Recognition of the FMN reductase NtaB by a nanobody

The target is FMN reductase (NADH) NtaB from an unclassified member of the Beijerinckiaceae, an enzyme that uses NADH to reduce FMN. The sequence shown may be one domain of it. The binder is a nanobody, a single antibody domain that recognizes its target mainly through three loops, CDR1, CDR2 and CDR3. Each chain is numbered sequentially from its first residue. Every structure described here, and every effect on binding, is a computational prediction and not a measurement.

Target sequence: MTSPIAAAPFDPQAFKAVMRKIAGTVTVIATASATGLHGMTATAMCSVSAEPPMVLIVVNRSARTHLHIDTKKAFTVSILGEDQLDVANLFAGKDDHPFAQVAHRLLADGCPVIEGAAAHVHCMVESQLDAGTHTIFVGRVLDADASAALPLLYQDARYGRLAGD

Starting nanobody: EVQLVESGGGLVQAGGFLRLSCELRGSNVADYFTAWFRQAPGKEREFVAGMDANGNSNEFVKGRFTISRDNAKSTVYLQMSSLKPEDTAIYFCARLEWFFGLEDEDSYDYWGRGTQVTVSS

In silico complex, binder last:
Amino acid sequence: MTSPIAAAPFDPQAFKAVMRKIAGTVTVIATASATGLHGMTATAMCSVSAEPPMVLIVVNRSARTHLHIDTKKAFTVSILGEDQLDVANLFAGKDDHPFAQVAHRLLADGCPVIEGAAAHVHCMVESQLDAGTHTIFVGRVLDADASAALPLLYQDARYGRLAGD
Amino acid sequence: EVQLVESGGGLVQAGGFLRLSCELRGSNVADYFTAWFRQAPGKEREFVAGMDANGNSNEFVKGRFTISRDNAKSTVYLQMSSLKPEDTAIYFCARLEWFFGLEDEDSYDYWGRGTQVTVSS
Repeated sequence: MTSPIAAAPFDPQAFKAVMRKIAGTVTVIATASATGLHGMTATAMCSVSAEPPMVLIVVNRSARTHLHIDTKKAFTVSILGEDQLDVANLFAGKDDHPFAQVAHRLLADGCPVIEGAAAHVHCMVESQLDAGTHTIFVGRVLDADASAALPLLYQDARYGRLAGD
Repeated sequence: EVQLVESGGGLVQAGGFLRLSCELRGSNVADYFTAWFRQAPGKEREFVAGMDANGNSNEFVKGRFTISRDNAKSTVYLQMSSLKPEDTAIYFCARLEWFFGLEDEDSYDYWGRGTQVTVSS
């Protein structure tokens, strides 16, 4: 039973305010196809399980990268380093050849990892669920690595970085 | 009420330049990520350039497009240079509310009506 003193049961502006509080790591979600390499900038990554190691990503079904993840059933997530704002912007656009402009390496299945990233995971898609205009891809982690680089963050409409020691 | 108003479009010769403006009425440009998108006839709308609330941005479209702003006027600009016929499109500004991905249109809660840029021969 909701309180009768509430102005409305749900305030859309309150939800927006909450979402701005969430700090996210800026990532490039990437995959490969017969025609080349594909990637997009995102913050919608979350841990799912430690055993087996699993993560999820949330990708708009209209994104070009969505089609290629759905076809290949594999992806990488490169957590960008704090000095890689230019990489984040590159993968936000529809540049025809973003991987020609950034140092990367290919994994055994052809999926790319961004060089200089703070960390990456390489996943096969284990399951997926459509939620509105987006697909949640649940990935089983095949390989992962982290570096000494600190992650690029995004919070409250601002790129940011972790405070040092 | 939040309203985004683009201006500055028009017809220009290849190799020319234009500066587009997007005025954010009812909103402070320094509180939001603001982006430019474009849509050519028969194509999907695509991300062109963006600037975070602190003014961080980079050059776009192989260094030909840059984004800047004037906080006092609550206005974001897209400076376009070395224009090519393939840059012909309607250009929209948008305000980001959620970060699913910068190119994800569901990340943006307000959109302008757009301004036409036509680049001839």

The site on the target mixes positive charge, polar groups and greasy surface. One helix supplies Q13, F15, K16, M19 and R20, and other helical residues include L85, D86, N89 and A92. Strands contribute M40, T41, A42, N60 and H134. Y154, R158 and Y159 add aromatic rings and another positive charge, and K94 lies in a loop.

In the starting design, CDR1 reaches target R158 and R20 through the backbones of A30 and D31, while F33 lies against target Y159. In CDR2, the side chain of D52 hydrogen-bonds to the backbone of Y159, and N54 bonds to R158. CDR3 does the most: W98 covers F15, K16 and M19, F99 touches T41, A42, T43 and Y154, D104 and D106 bond to N60, and D109 forms a salt bridge with K16.

Step 1 makes two substitutions, D31K in CDR1 and D106E in CDR3. The pair ranks worse, so the starting design remains the incumbent. Before the change, the backbone of D31 bonds to target R20, while D106 bonds to N60 and T133 and rests against H134. Afterwards neither new residue has a reliably modelled position. Lysine probably suits the neighborhood of R20 poorly, since both are positively charged, but the share of D106E cannot be separated.

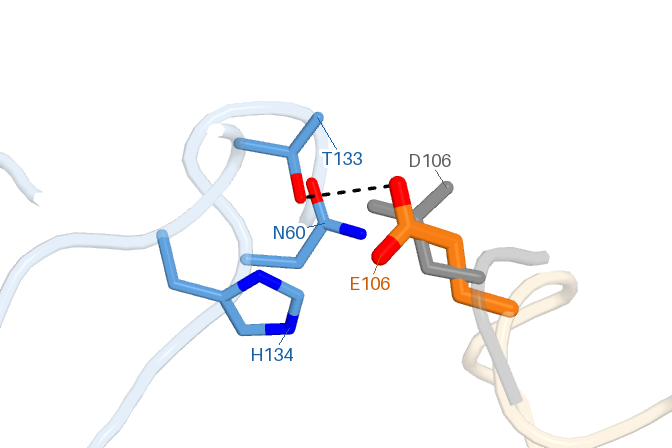
Close-up of D106E, with the old side chain in gray, the new one in orange and target residues N60, T133 and H134 in blue. The close-ups each come from a single predicted structure, whose polar contacts are dashed; only those that persist from model to model count as bonds in the text.

Step 2 substitutes E103L in CDR3. It is predicted to be deleterious, and the incumbent stands. E103 rests against target M40. L103 instead touches T41 and A92 and adds a backbone-to-backbone hydrogen bond with T41, but the whole binder shifts, and W98 loses its contact with K16. The new contacts look favorable taken alone, so they do not explain the result.

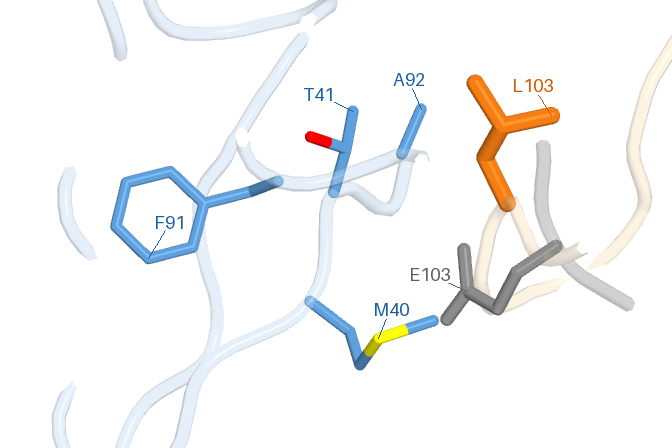
Close-up of E103L with target residues M40, T41, F91 and A92.

Step 3 combines F99W and D104Q, both in CDR3. This double substitution ranks worse and is not carried forward. F99 had spanned T41, A42, T43 and Y154 on the target, with a backbone bond to T43, whereas W99 keeps only a slight touch on T43. D104 had bonded to N60 and H134, and Q104 merely grazes N60. The larger tryptophan may fit less well, though the binder also shifts and the two effects stay entangled.

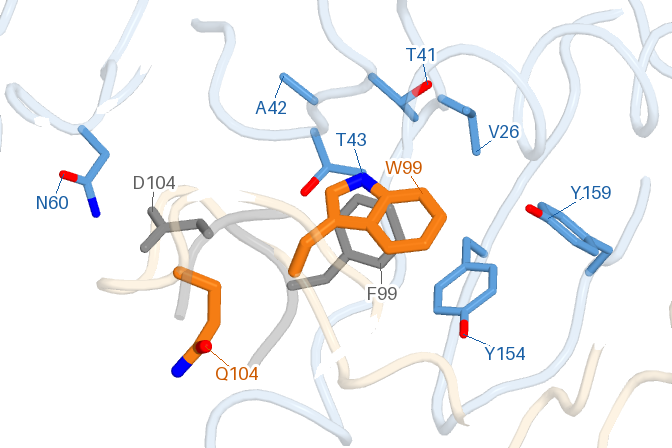
Close-up of F99W and D104Q with target residues V26, T41, A42, T43, N60, Y154 and Y159.

Step 4 pairs F33M in CDR1 with D104Q in CDR3. The combination is predicted to be deleterious, leaving the incumbent unchanged. M33 touches target Y154 and A157 as well as Y159, the one residue F33 met. Q104 keeps the bond to N60 but loses the one to H134. Replacing a charged side chain with a neutral one may weaken that polar contact, but the binder has moved again, and neither substitution can be blamed alone.

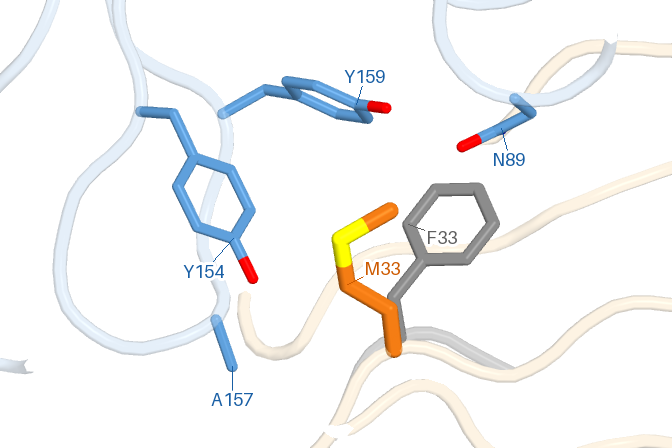
Close-up of F33M, with the old binder laid onto the new pose, and target residues N89, Y154, A157 and Y159.

Step 5 tests D104E by itself. It ranks far worse, and the incumbent is kept. D104 bonds to target N60 and H134, while E104 has no position the model can support. Glutamate carries the same charge as aspartate but is longer, so the likely problem is size: charge alone does not seem to be enough here.

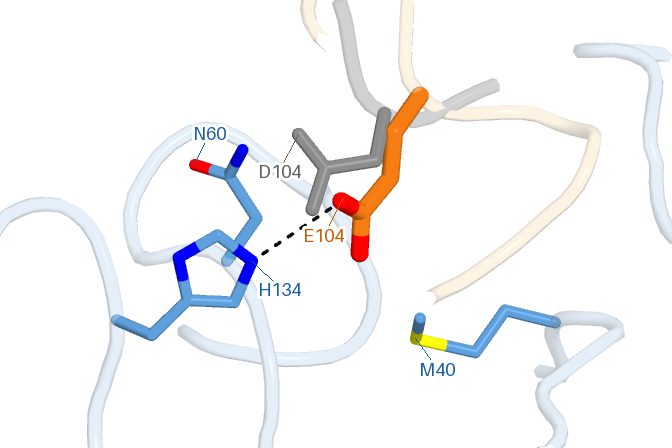
Close-up of D104E with target residues M40, N60 and H134.

Step 6 substitutes D31Y in CDR1. The result is predicted to be strongly deleterious, and the substitution is dropped. D31 holds target R20 through a backbone hydrogen bond, and Y31 cannot be placed with confidence. Tyrosine removes a negative charge close to an arginine, which may be part of the cost.

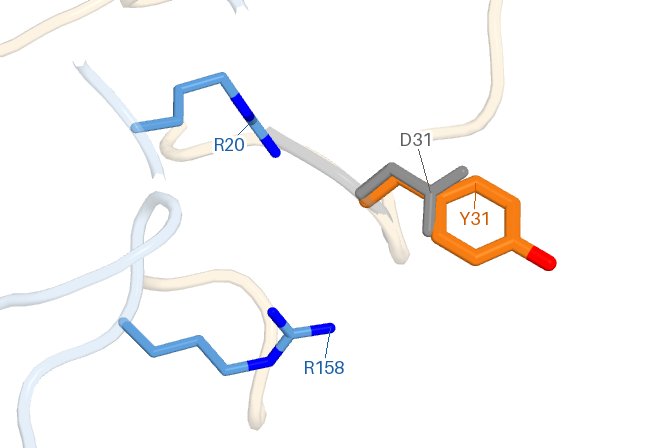
Close-up of D31Y with target residues R20 and R158.

Step 7 joins S57T in CDR2 to F99Y in CDR3. Together they rank far worse, so the incumbent stays. S57 makes only a glancing contact with target N89, whereas F99 sits among T41, A42, T43 and Y154. Neither replacement has a dependable modelled position. The hydroxyl of tyrosine may be unwelcome where phenylalanine presents a purely greasy ring, but the pair does not isolate it.

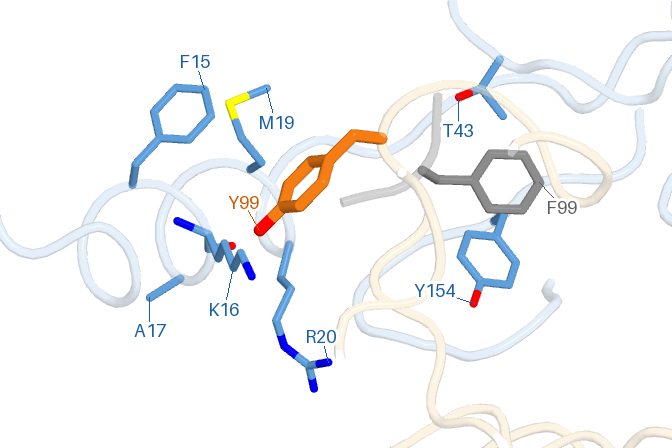
Close-up of F99Y with target residues F15, K16, A17, M19, R20, T43 and Y154.

Step 8 substitutes D109W in CDR3. It is predicted to be far worse than the incumbent, which is retained. D109 forms a salt bridge with target K16. Tryptophan has no charge with which to replace it, a plausible reason for the loss, and its own placement is unreliable.

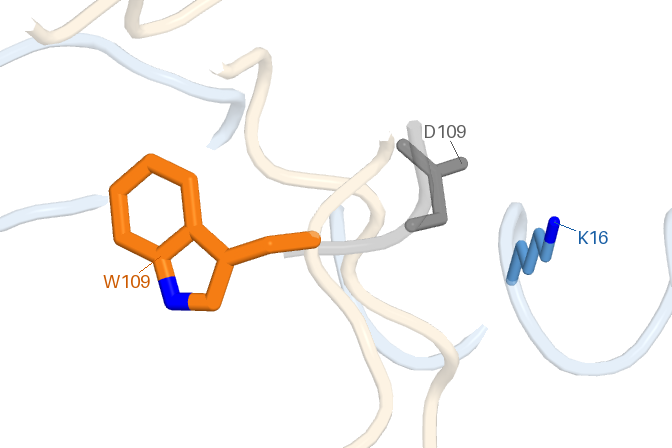
Close-up of D109W, with the variant laid onto the earlier design's pose, and target residue K16.

Step 9 substitutes G101S in CDR3. It ranks better and becomes the new incumbent. G101 only brushes target T41 and A42, while S101 makes fuller contact with A42. Nearby, E97 gains a salt bridge with R20 and a backbone bond to Y154, although D106 loses its bond to T133. Serine is still small, which may let it add contact without crowding.

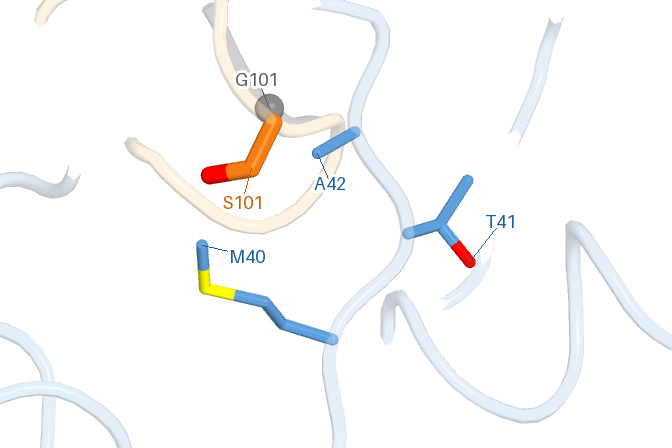
Close-up of G101S with target residues M40, T41 and A42.

Step 10 makes two more CDR3 substitutions, E97Q and F100L. The pair is predicted to be beneficial, and both are carried forward. Q97 exchanges the salt bridge with target R20 for hydrogen bonds to R20 and Q13. L100 keeps its backbone pairing with T43, adds another with A44, and still touches A44 and H134, though not V58. D109 also gains a bond to Q13. Glutamine's polar side chain suits these partners, but the gain belongs to the pair, not to either member.

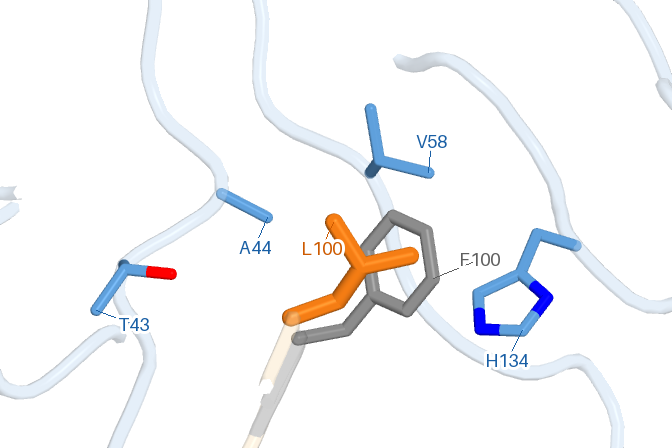
Close-up of F100L with target residues T43, A44, V58 and H134.

Step 11 returns to position 104 with D104Y. This ranks worse, and the incumbent holds. The bonds from D104 to target N60 and H134 disappear, and Y104 lies against S62 instead. A bulky, uncharged ring is probably a poor substitute for a compact acid at this point.

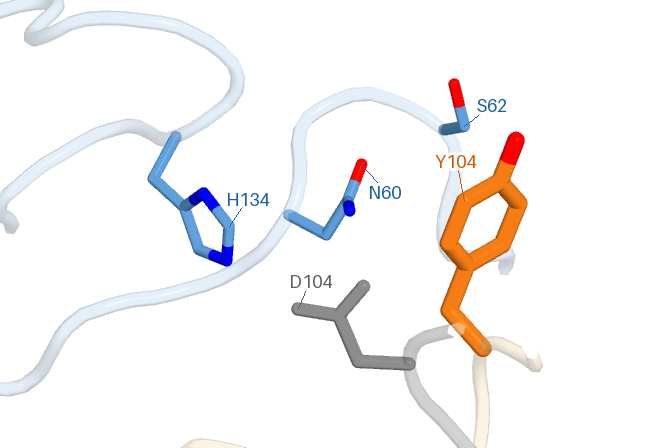
Close-up of D104Y with target residues N60, S62 and H134.

Step 12 substitutes Y32W in CDR1. It is predicted to be deleterious and goes no further. Y32 has only slight contact with target R20 and A157, and W32 rests more fully on R20. Meanwhile Q97 loses its bonds to Q13 and R20, and D109 loses its bond to Q13. The larger ring may disturb this polar network, costing more than its own contact returns.

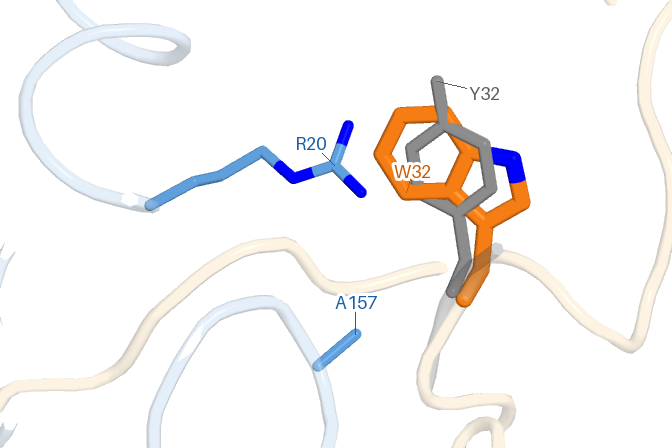
Close-up of Y32W with target residues R20 and A157.

Step 13 combines N58Y in CDR2 with Q97V in CDR3. The double substitution ranks far worse, and the incumbent remains. N58 touches target N89, and Q97 bonds to Q13 and R20. Neither newcomer is placed reliably. Valine's side chain cannot form hydrogen bonds, a likely handicap beside these polar partners, but N58Y may contribute as well.

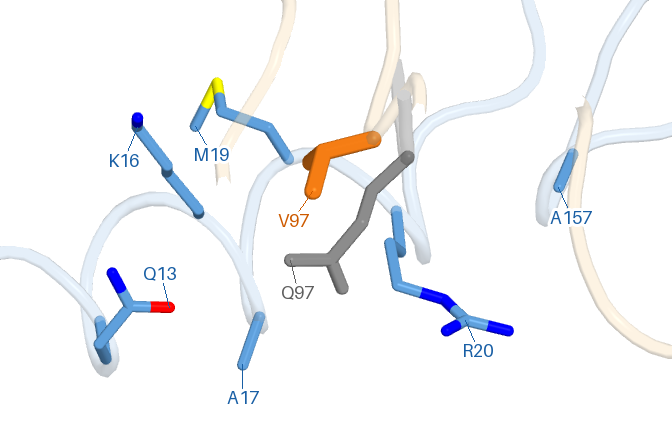
Close-up of Q97V with target residues Q13, K16, A17, M19, R20 and A157.

Step 14 substitutes L96K in CDR3. It is predicted to be strongly deleterious and is discarded. L96 makes light contact with target Y154 and A157, and K96 retains only the first. Elsewhere, D106 loses its bond to N60, and S101 its contact with M40. Another positive charge probably sits badly on a surface already rich in lysine and arginine.

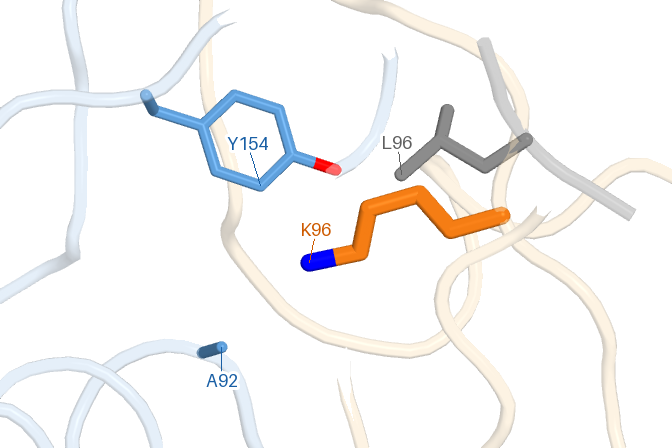
Close-up of L96K with target residues A92 and Y154.

Step 15 tries D104I. The substitution ranks far worse, leaving the incumbent in place. Isoleucine cannot replace the side-chain bonds D104 makes to target N60 and H134, which probably matters here, and the model gives it no trustworthy position.

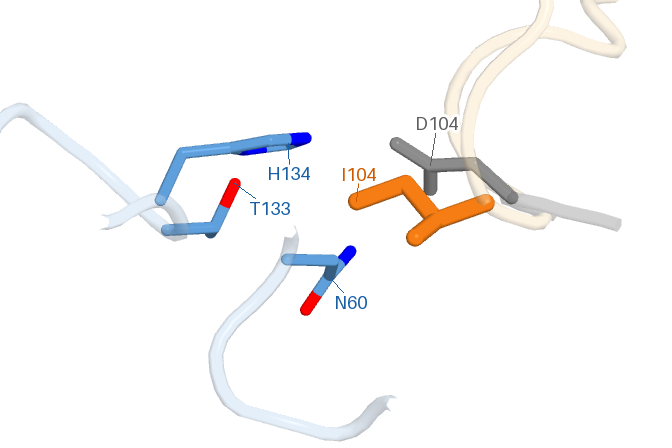
Close-up of D104I, with the variant laid onto the earlier design's pose, and target residues N60, T133 and H134.

Step 16 substitutes E103G in CDR3. It is predicted to be strongly beneficial and becomes the incumbent. In the design it replaces, E103 rests against target A92, which G103 scarcely meets. S101 gains a side-chain bond to the backbone of T41, and framework E44 gains a salt bridge with R64, while N58 loses N89 and L100 loses its pairing with A44. Relief from side-chain bulk is a plausible cause, since leucine also removed the charge here yet ranked worse.

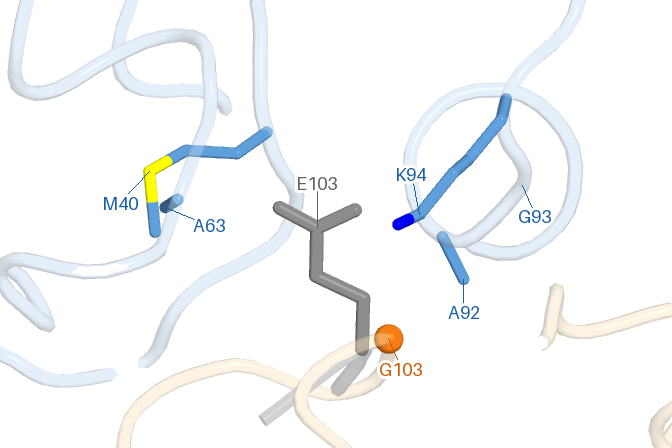
Close-up of E103G with target residues M40, A63, A92, G93 and K94.

Step 17 pairs D52E in CDR2 with R95Y in CDR3. Together they rank far worse, and the incumbent is kept. E52 still bonds to the backbone of target Y159 but loses contact with R158. R95 had bonded to Q13, and Y95 finds no steady partner. The bonds from A30 and N54 to R158 also vanish. Glutamate's extra length may be disruptive, but the pair leaves the cause open.

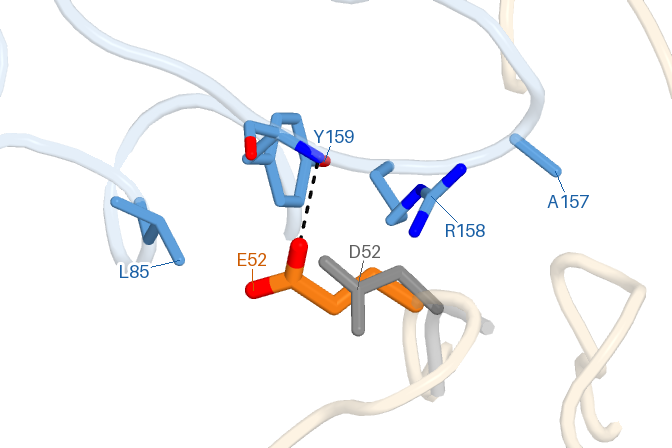
Close-up of D52E with target residues L85, A157, R158 and Y159.

Step 18 tests D31Y again, now in the improved design. It ranks worse, and the incumbent stands. Y31 keeps the backbone bond to target R20 and adds side-chain contact with it, while W98 loses its own contact with R20. Loss of aspartate's negative charge near R20 again offers a reasonable explanation.

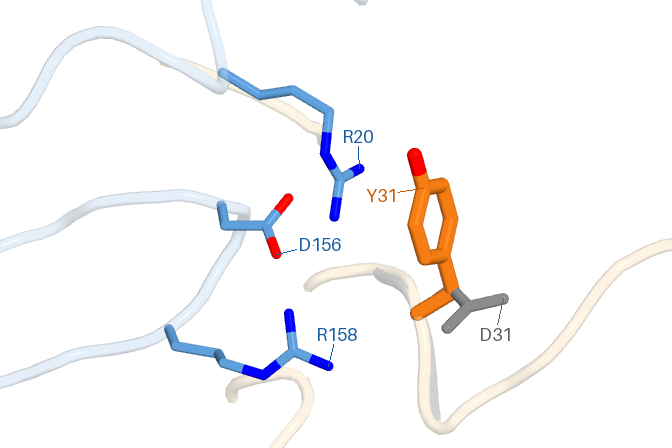
Close-up of D31Y with target residues R20, D156 and R158.

The overall best is therefore the design from step 16, which carries E97Q, F100L, G101S and E103G and is predicted to rank far better than the start.

Final design: EVQLVESGGGLVQAGGFLRLSCELRGSNVADYFTAWFRQAPGKEREFVAGMDANGNSNEFVKGRFTISRDNAKSTVYLQMSSLKPEDTAIYFCARLQWFLSLGDEDSYDYWGRGTQVTVSS

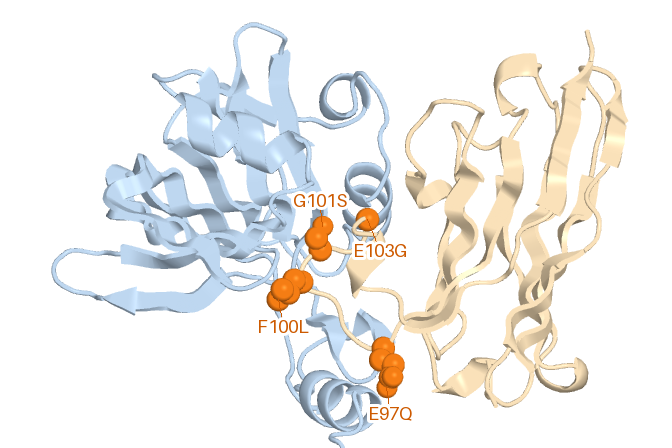
The whole final complex, with the target in pale blue, the binder in pale orange and the side chains that differ from the start as orange spheres.

What this target wants, as far as the predictions go, is a CDR3 that combines compact acids, polar groups and greasy contacts. Position 104 gives the clearest lesson: aspartate is favored for target N60 and H134, and glutamate, tyrosine and isoleucine each rank worse alone, as does glutamine within pairs. An acid is also favored over tryptophan at 109, near K16 and Q13, and over tyrosine at 31, near R20.

Small residues are favored at 101 and 103, serine in the first and glycine in the second. At 97 and 100, glutamine and leucine are favored as a pair. Phenylalanine at 99 seems worth keeping against T43 and Y154, but its replacements were tried only alongside other changes. The same doubt covers F33, D52, N58, R95 and D106. W98, A53 and N54 also carry contacts, though no substitution tests them.

The predictions advise against lysine at 96, in a site already rich in positive charge, and against tryptophan at 32. They also caution against judging by contact alone: leucine at 103 and tryptophan at 32 both gain contacts of their own, yet rank worse.